Side-chain changes in a minibinder against a DUF1320 protein

A tyrosine in a loop stood out in an otherwise mostly helical site, rich in lysines, arginines and other tyrosines, on a DUF1320 domain-containing protein from Desulfurobacteriaceae. This protein was the target of a 72-residue minibinder. All structures and binding outcomes here were computed, not measured.

Target: MTEFISIEDFEDSPVSVDEKAIERGNLYAERVLSKLGIPSSQFSQLKDNPHLKELARTYALYVTVIDYYTGDGNESEYNEKVKAYKELLKNIESSITLESLGITTGGTSVGFASFPIRRG

Starting binder: QEDDEELEDIILERLLDIEDDDEEEKLLKKIRKYIYMRKYEKAMKKGGKGGYKAKKKIKKLMKKILKIIKKL

Folding the sequences together gives this model.
């Protein structure tokens, strides 16, 4: 498992995140990379990428907030907080592309064996 | 128990992909019920009594959630 984040990434966090949530965040970042077609052998090269670190960190917070439900609190407030993290995660994930990760497709086949066509 | 955590992540990732507000609210309601029951079962076990009935309900609720996600 690639460690995009660790407990040090949460030292200033107002939300108390445990090691299990951190693990789930790192696994989620790996699943996002897998969806982009990136082989797991390349994950360690992306370990310090700020977009992936923020994704993993935000997912760890997302699962932590969901787990905070006690049954005693305001369900509307809980739902709004969960939806806020969902929206944040979707925004961060939308910024994660092969281009933004610095992975060029020009020399490496990602799809069909096709040549780039430049028409100016 | 490890399987339960993996199933939780499947559900929580699916929640991220739901665009329909009504379906989101319905799933979130089931997730809240699941979290509540899981914590209740833990509290009953720590107190040295019960939890078997809650554990059965938790398993049934997880299966229902997974069925909803898998079908649609």
């Amino acid at each position: 498992m690639t460690e995009f984040i660790s407990i040090e990434d949460f030292e200033d966090s107002p939300v108390s995140v445990d090691e299990k949530a951190i693990e789930r965040g790192n696994l989620y970042a790996e699943r996002v990379l897998s969806k982009l077609g990136i082989p797991s052998s390349q994950f360690s090269q992306l370990k310090d990428n700020p977009h992936l670190k923020e994704l993993a960190r935000t997912y760890a917070l997302y699962v932590t907030v969901i787990d905070y439900y006690t049954g005693d609190g305001n369900e509307s407030e809980y739902n709004e907080k969960v939806k806020a993290y969902k929206e944040l995660l979707k925004n961060i994930e939308s910024s994660i592309t092969l281009e933004s990760l610095g992975i060029t497709t020009g020399g490496t086949s990602v799809g069909f064996a096709s040549f780039p066509i430049r028409r100016g | 128990q490890e399987d339960d955590e993996e199933l939780e992540d499947i559900i929580l990732e699916r929640l991220l992909d739901i665009e329909d507000d009504d379906e989101e609210e319905k799933l979130l309601k089931k997730i809240r019920k699941y979290i509540y029951m899981r914590k209740y079962e833990k509290a009953m076990k720590k107190g040295g009594k019960g939890g078997y009935k809650a554990k059965k309900k938790i398993k049934k609720l997880m299966k229902k959630i997974l069925k909803i996600i898998k079908k649609l």

That tyrosine, the target's Tyr69, lay against Arg32, Ile35 and Tyr36 of the binder's second helix. The binder's first helix presented acidic side chains to target Lys20, Arg24 and Arg31, and leucines to target Tyr62. Each mutant was built on and compared with the template, meaning the best design so far.

After I18V and E24Q, the binder was predicted to bind about as before. Its loop residue 18 still hydrogen-bonded to target Lys86 through the backbone. In the second helix, Gln24 replaced salt bridges to target Lys83 and Lys86 with hydrogen bonds to Asn79 and Lys86, suggesting that the bridges were dispensable. Neither change was kept.

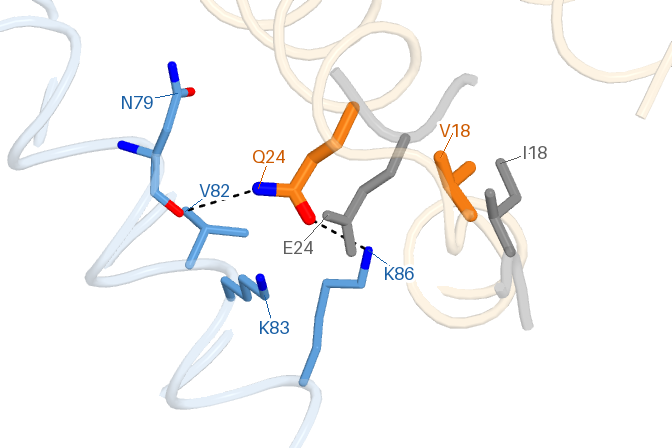
E24Q and I18V, with old side chains gray, new ones orange, and target Asn79, Val82, Lys83 and Lys86 blue. Each close-up shows one of several predicted models, with close polar atoms joined by dashes; the discussion ignores those that don't recur across predictions.

The complex with the binder bearing L28M and K39H was predicted to be tighter than with the template. In the second helix, Met28 stayed against target Val82 but left Asn79, while His39 preserved hydrogen bonds to the target backbone at Asp67 and Tyr69. These contacts did not explain the gain. This mutant became the template.

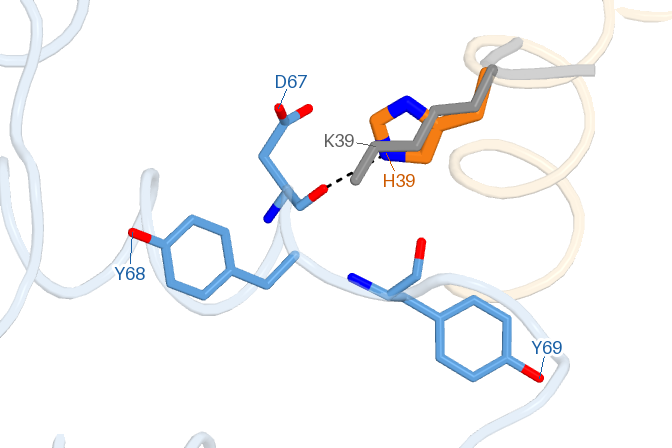
K39H beside target Asp67, Tyr68 and Tyr69.

Next came D3S and D21E, giving a tighter predicted binder. Neither position, one near the amino terminus and one in the second helix, held a steady target contact before or after. Binder Met28 now reached target Asn79, so the benefit may have been indirect. Both changes were carried forward.

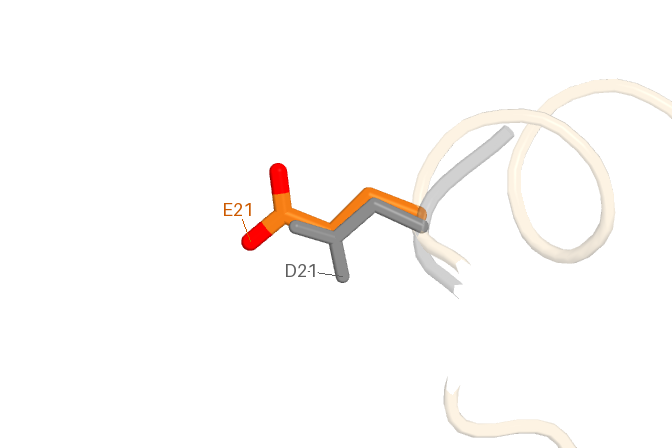
D21E, with no target residue near enough to draw.

As a variant of the template, the I18F and E24R mutant was a far weaker predicted binder. It could not be placed reliably on the target. Binder Glu24 had paired with target Lys86 beside Lys83, where arginine might be repelled, but the bulkier loop residue could also have been responsible. Both changes were dropped.

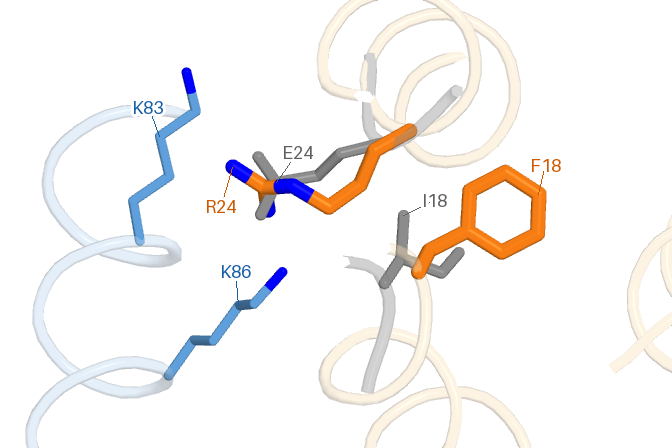
E24R and I18F overlaid on the template's pose, with target Lys83 and Lys86.

After E24F and I35V, the binder was expected to bind more tightly. Its Phe24 gave up a salt bridge but still lay against target Lys83 and Lys86, whose long hydrocarbon stems can suit an aromatic ring. The smaller Val35 retained target Asp67 and Tyr69 while losing Ile66. Binder Glu21 gained a salt bridge to target Lys83, and binder Glu25 a hydrogen bond to target Asn79. Both changes entered the template, their contributions unseparated.

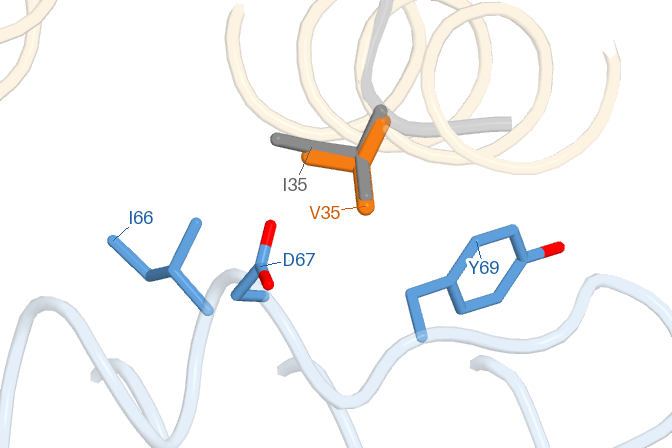
I35V beside target Ile66, Asp67 and Tyr69.

The complex carrying R32F and K59R was modelled as looser, and the template stood. Binder Phe32 still rested on target Tyr69 and Tyr78, but could not reproduce arginine's salt bridge to Glu75 or hydrogen bond to Asn79. Those losses seemed the likelier cause, since position 59, in the binder's third helix, made no lasting contact.

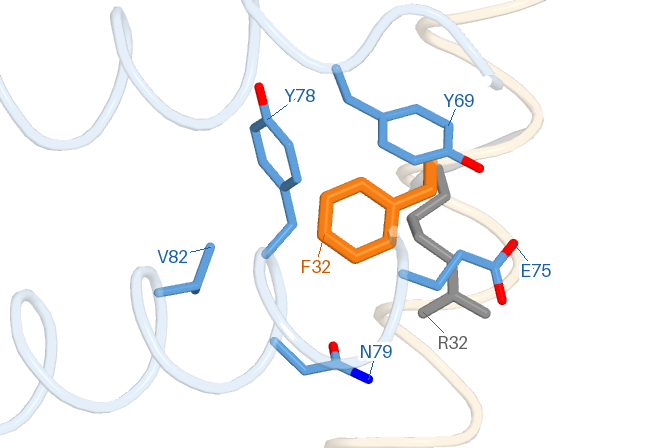
R32F among target Tyr69, Glu75, Tyr78, Asn79 and Val82.

Pairing E13I with R32F produced a looser predicted binder, which was set aside. In the first helix, Ile13 stayed against target Tyr28 and Arg31 but lost the salt bridge to Arg31 and contact with Tyr59. Binder Phe32 again lacked arginine's polar bonds, which alone might have explained the decline.

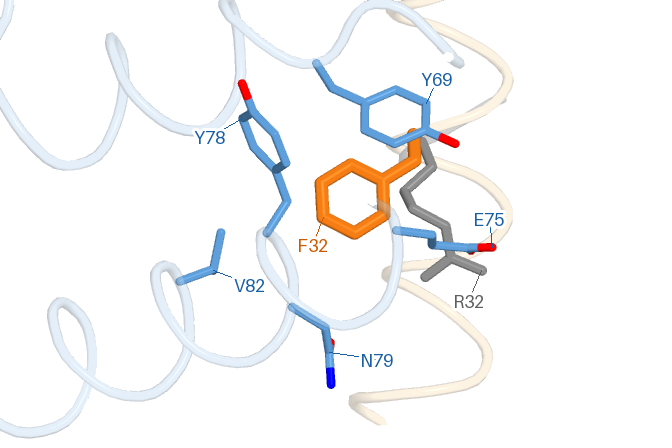
R32F facing target Tyr69, Glu75, Tyr78, Asn79 and Val82.

The L16F and E25W mutant was computed to be a far weaker binder than the template. Binder Phe16 added contacts with target Tyr59 and Lys90, while binder Trp25 traded a hydrogen bond to target Asn79 for packing against Asn79 and Lys83. However, the binder's Asp9, Glu13 and Met28 all lost packing, suggesting that the large rings disturbed their neighbours' fit. Neither was retained.

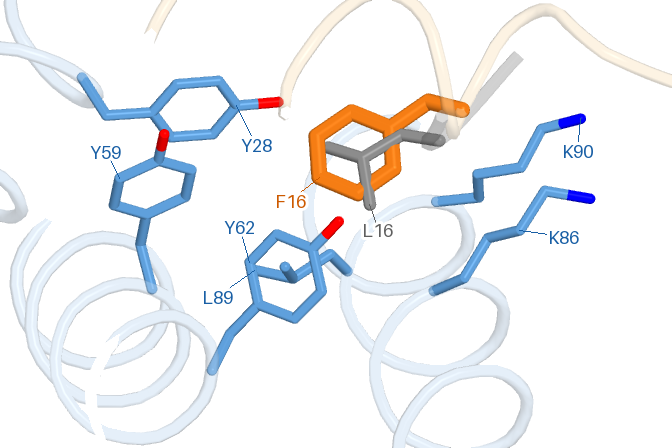
L16F among target Tyr28, Tyr59, Tyr62, Lys86, Leu89 and Lys90.

After Q1S and E23I, predicted binding was about the same, and the template remained. Neither the binder's first residue nor position 23 in its second helix engaged the target steadily with either side chain.

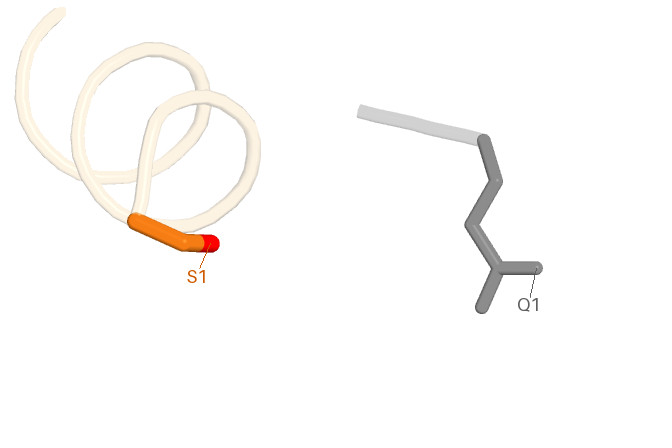
Q1S, with the old binder overlaid on the new pose and no target residue nearby.

The complex bearing E5A and E25N was predicted to differ little from the template's. Binder Ala5 lost contact with target Lys20 and only grazed Arg24, while binder Asn25 brushed target Asn79 without the former hydrogen bond. Both lost interactions therefore seemed peripheral. Neither change was adopted.

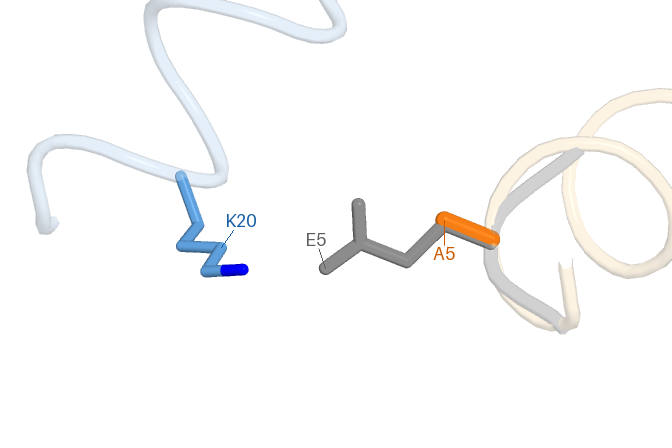
E5A beside target Lys20.

Evaluated next were E8V and E13K, which gave a far looser predicted binder. No dependable bound arrangement emerged. The replaced glutamates had formed salt bridges with target Arg24 and Arg31, so the mutant probably lost attraction and added repulsion at this positive patch. It was discarded.

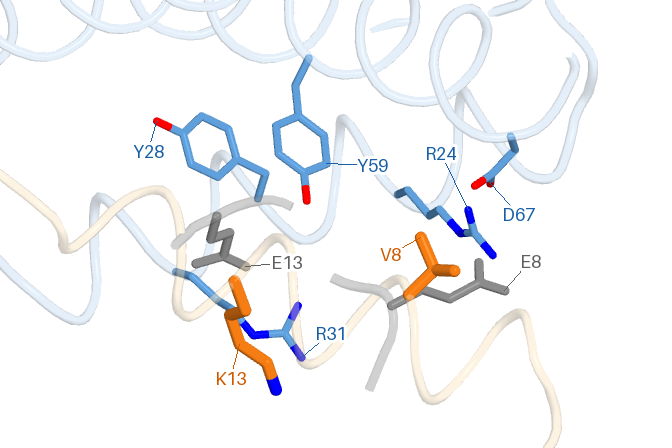
E13K and E8V with target Arg24, Tyr28, Arg31, Tyr59 and Asp67.

As a variant of the template, the E13I and R38K mutant was predicted to bind about equally well. Binder Ile13 lay against target Tyr28, Arg31 and Tyr59, suggesting that packing could suffice there without a negative charge. In the second helix, Lys38 conserved the salt bridge to target Asp67. The template was unchanged.

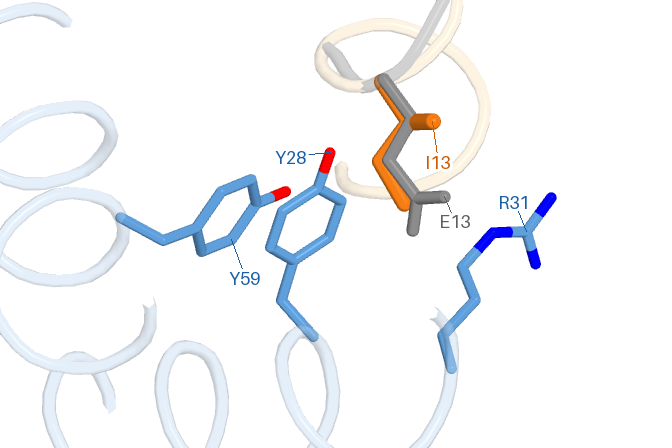
E13I beside target Tyr28, Arg31 and Tyr59.

After E5Q and L16F, the binder was expected to bind more loosely. Its residue 5 shifted from target Lys20 to Arg24. Binder Phe16 again reached target Tyr59 while binder Glu13 lost it, hinting that the ring crowded a space better suited to leucine, though L16F was never tested alone. Both changes were left behind.

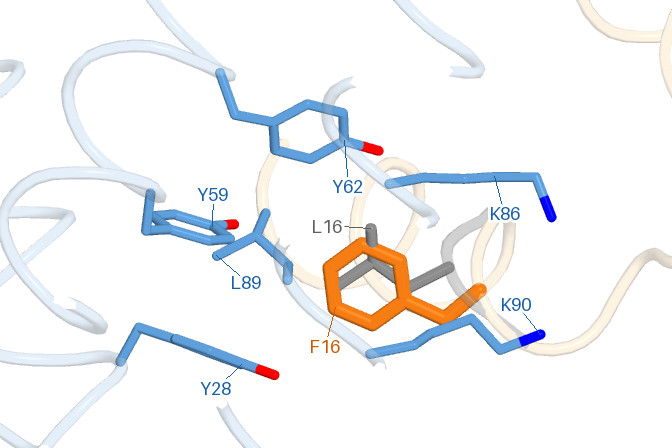
L16F with target Tyr28, Tyr59, Tyr62, Lys86, Leu89 and Lys90.

The complex with E25Q and K49A was modelled as about as tight as before. Binder Gln25 preserved the hydrogen bond to target Asn79, which an amide can make without a charge, and position 49 in the third helix stayed outside the interface. The template stood.

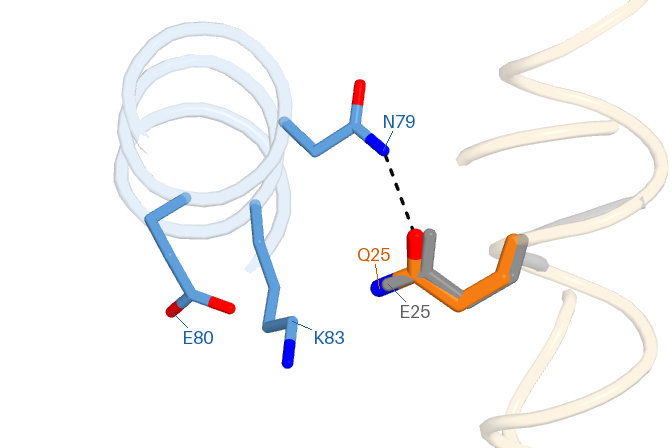
E25Q beside target Asn79, Glu80 and Lys83.

Testing F24Y and R32K gave a binder of similar predicted strength. Its Tyr24 lay along target Lys83 and Lys86 as phenylalanine had, and its Lys32 maintained the salt bridge to target Glu75 and hydrogen bond to Asn79. Both apparently conserved the useful chemistry, but neither was carried forward.

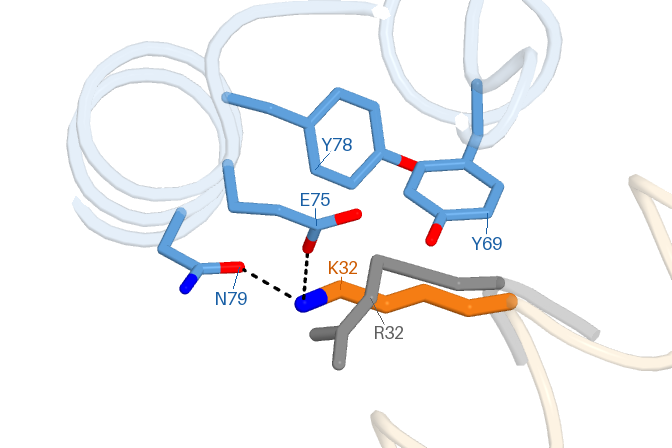
R32K among target Tyr69, Glu75, Tyr78 and Asn79.

The E8G and D9E mutant was a far weaker predicted binder than the template. Binder Gly8 lost the salt bridge to target Arg24. Binder Glu9, though still acidic, lost aspartate's bridges to target Arg24 and Arg31 and its hydrogen bond to Tyr59. The longer side chain may have fitted poorly, and glycine may have destabilized the helix. Neither was kept.

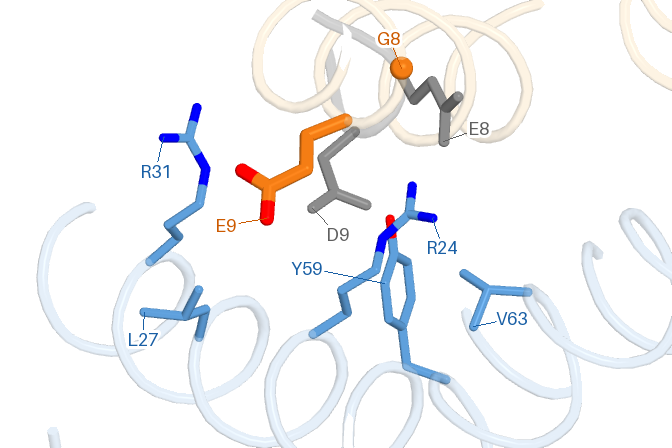
D9E and E8G with target Arg24, Leu27, Arg31, Tyr59 and Val63.

After I18V and R32F, the binder was predicted to bind far more loosely, and the mutant was dropped. Its Val18 kept the backbone bond to target Lys86, but its Phe32 again forfeited the polar bonds to target Glu75 and Asn79, and its Asp9 lost target Tyr59. The contacts did not explain why this decline exceeded those of the other R32F mutants.

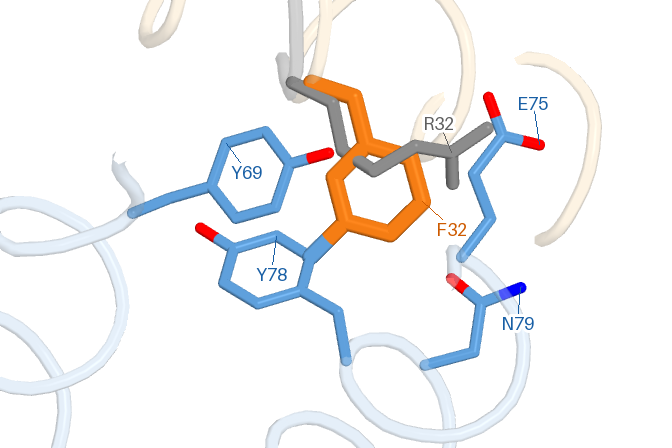
R32F beside target Tyr69, Glu75, Tyr78 and Asn79.

The best design overall carried D3S, D21E, E24F, L28M, I35V and K39H. It had a confidently modelled interface and was predicted to bind far better than the starting binder.

Final binder: QESDEELEDIILERLLDIEDEDEFEKLMKKIRKYVYMRHYEKAMKKGGKGGYKAKKKIKKLMKKILKIIKKL

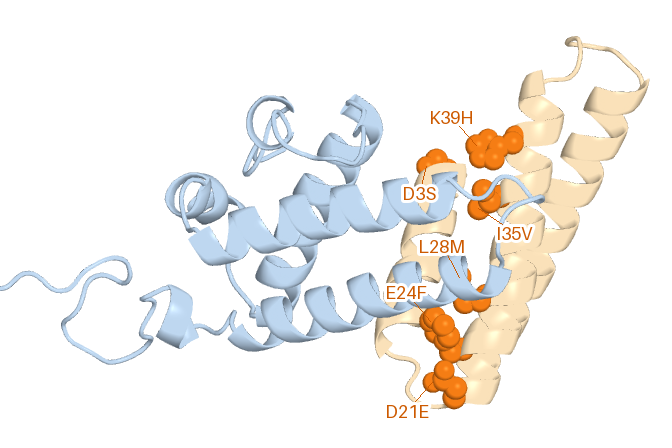
The final complex, with the target pale blue, the binder pale orange and changed side chains as orange spheres.

On the binder's first helix, the predictions favored Glu8 and Asp9 facing the target's arginines, and leucines at 12 and 16 against target Tyr62. Binder position 13 accepted glutamate or isoleucine, and the loop backbone at 18 held target Lys86.

On the second helix, they favored an aromatic ring at 24 against target Lys83 and Lys86, and a positive hydrogen-bond donor at 32 for target Glu75 and Asn79. Either arginine or lysine at 38 paired with target Asp67. Binder Met28, Val35 and His39, like Ser3 and Glu21, arrived in beneficial pairs, so their individual value remained uncertain.

With the same caution about paired changes, the predictions argued against phenylalanine at binder positions 16, 18 or 32, tryptophan at 25, positive charge at 13 or 24, removing the acid at 8, and lengthening the one at 9.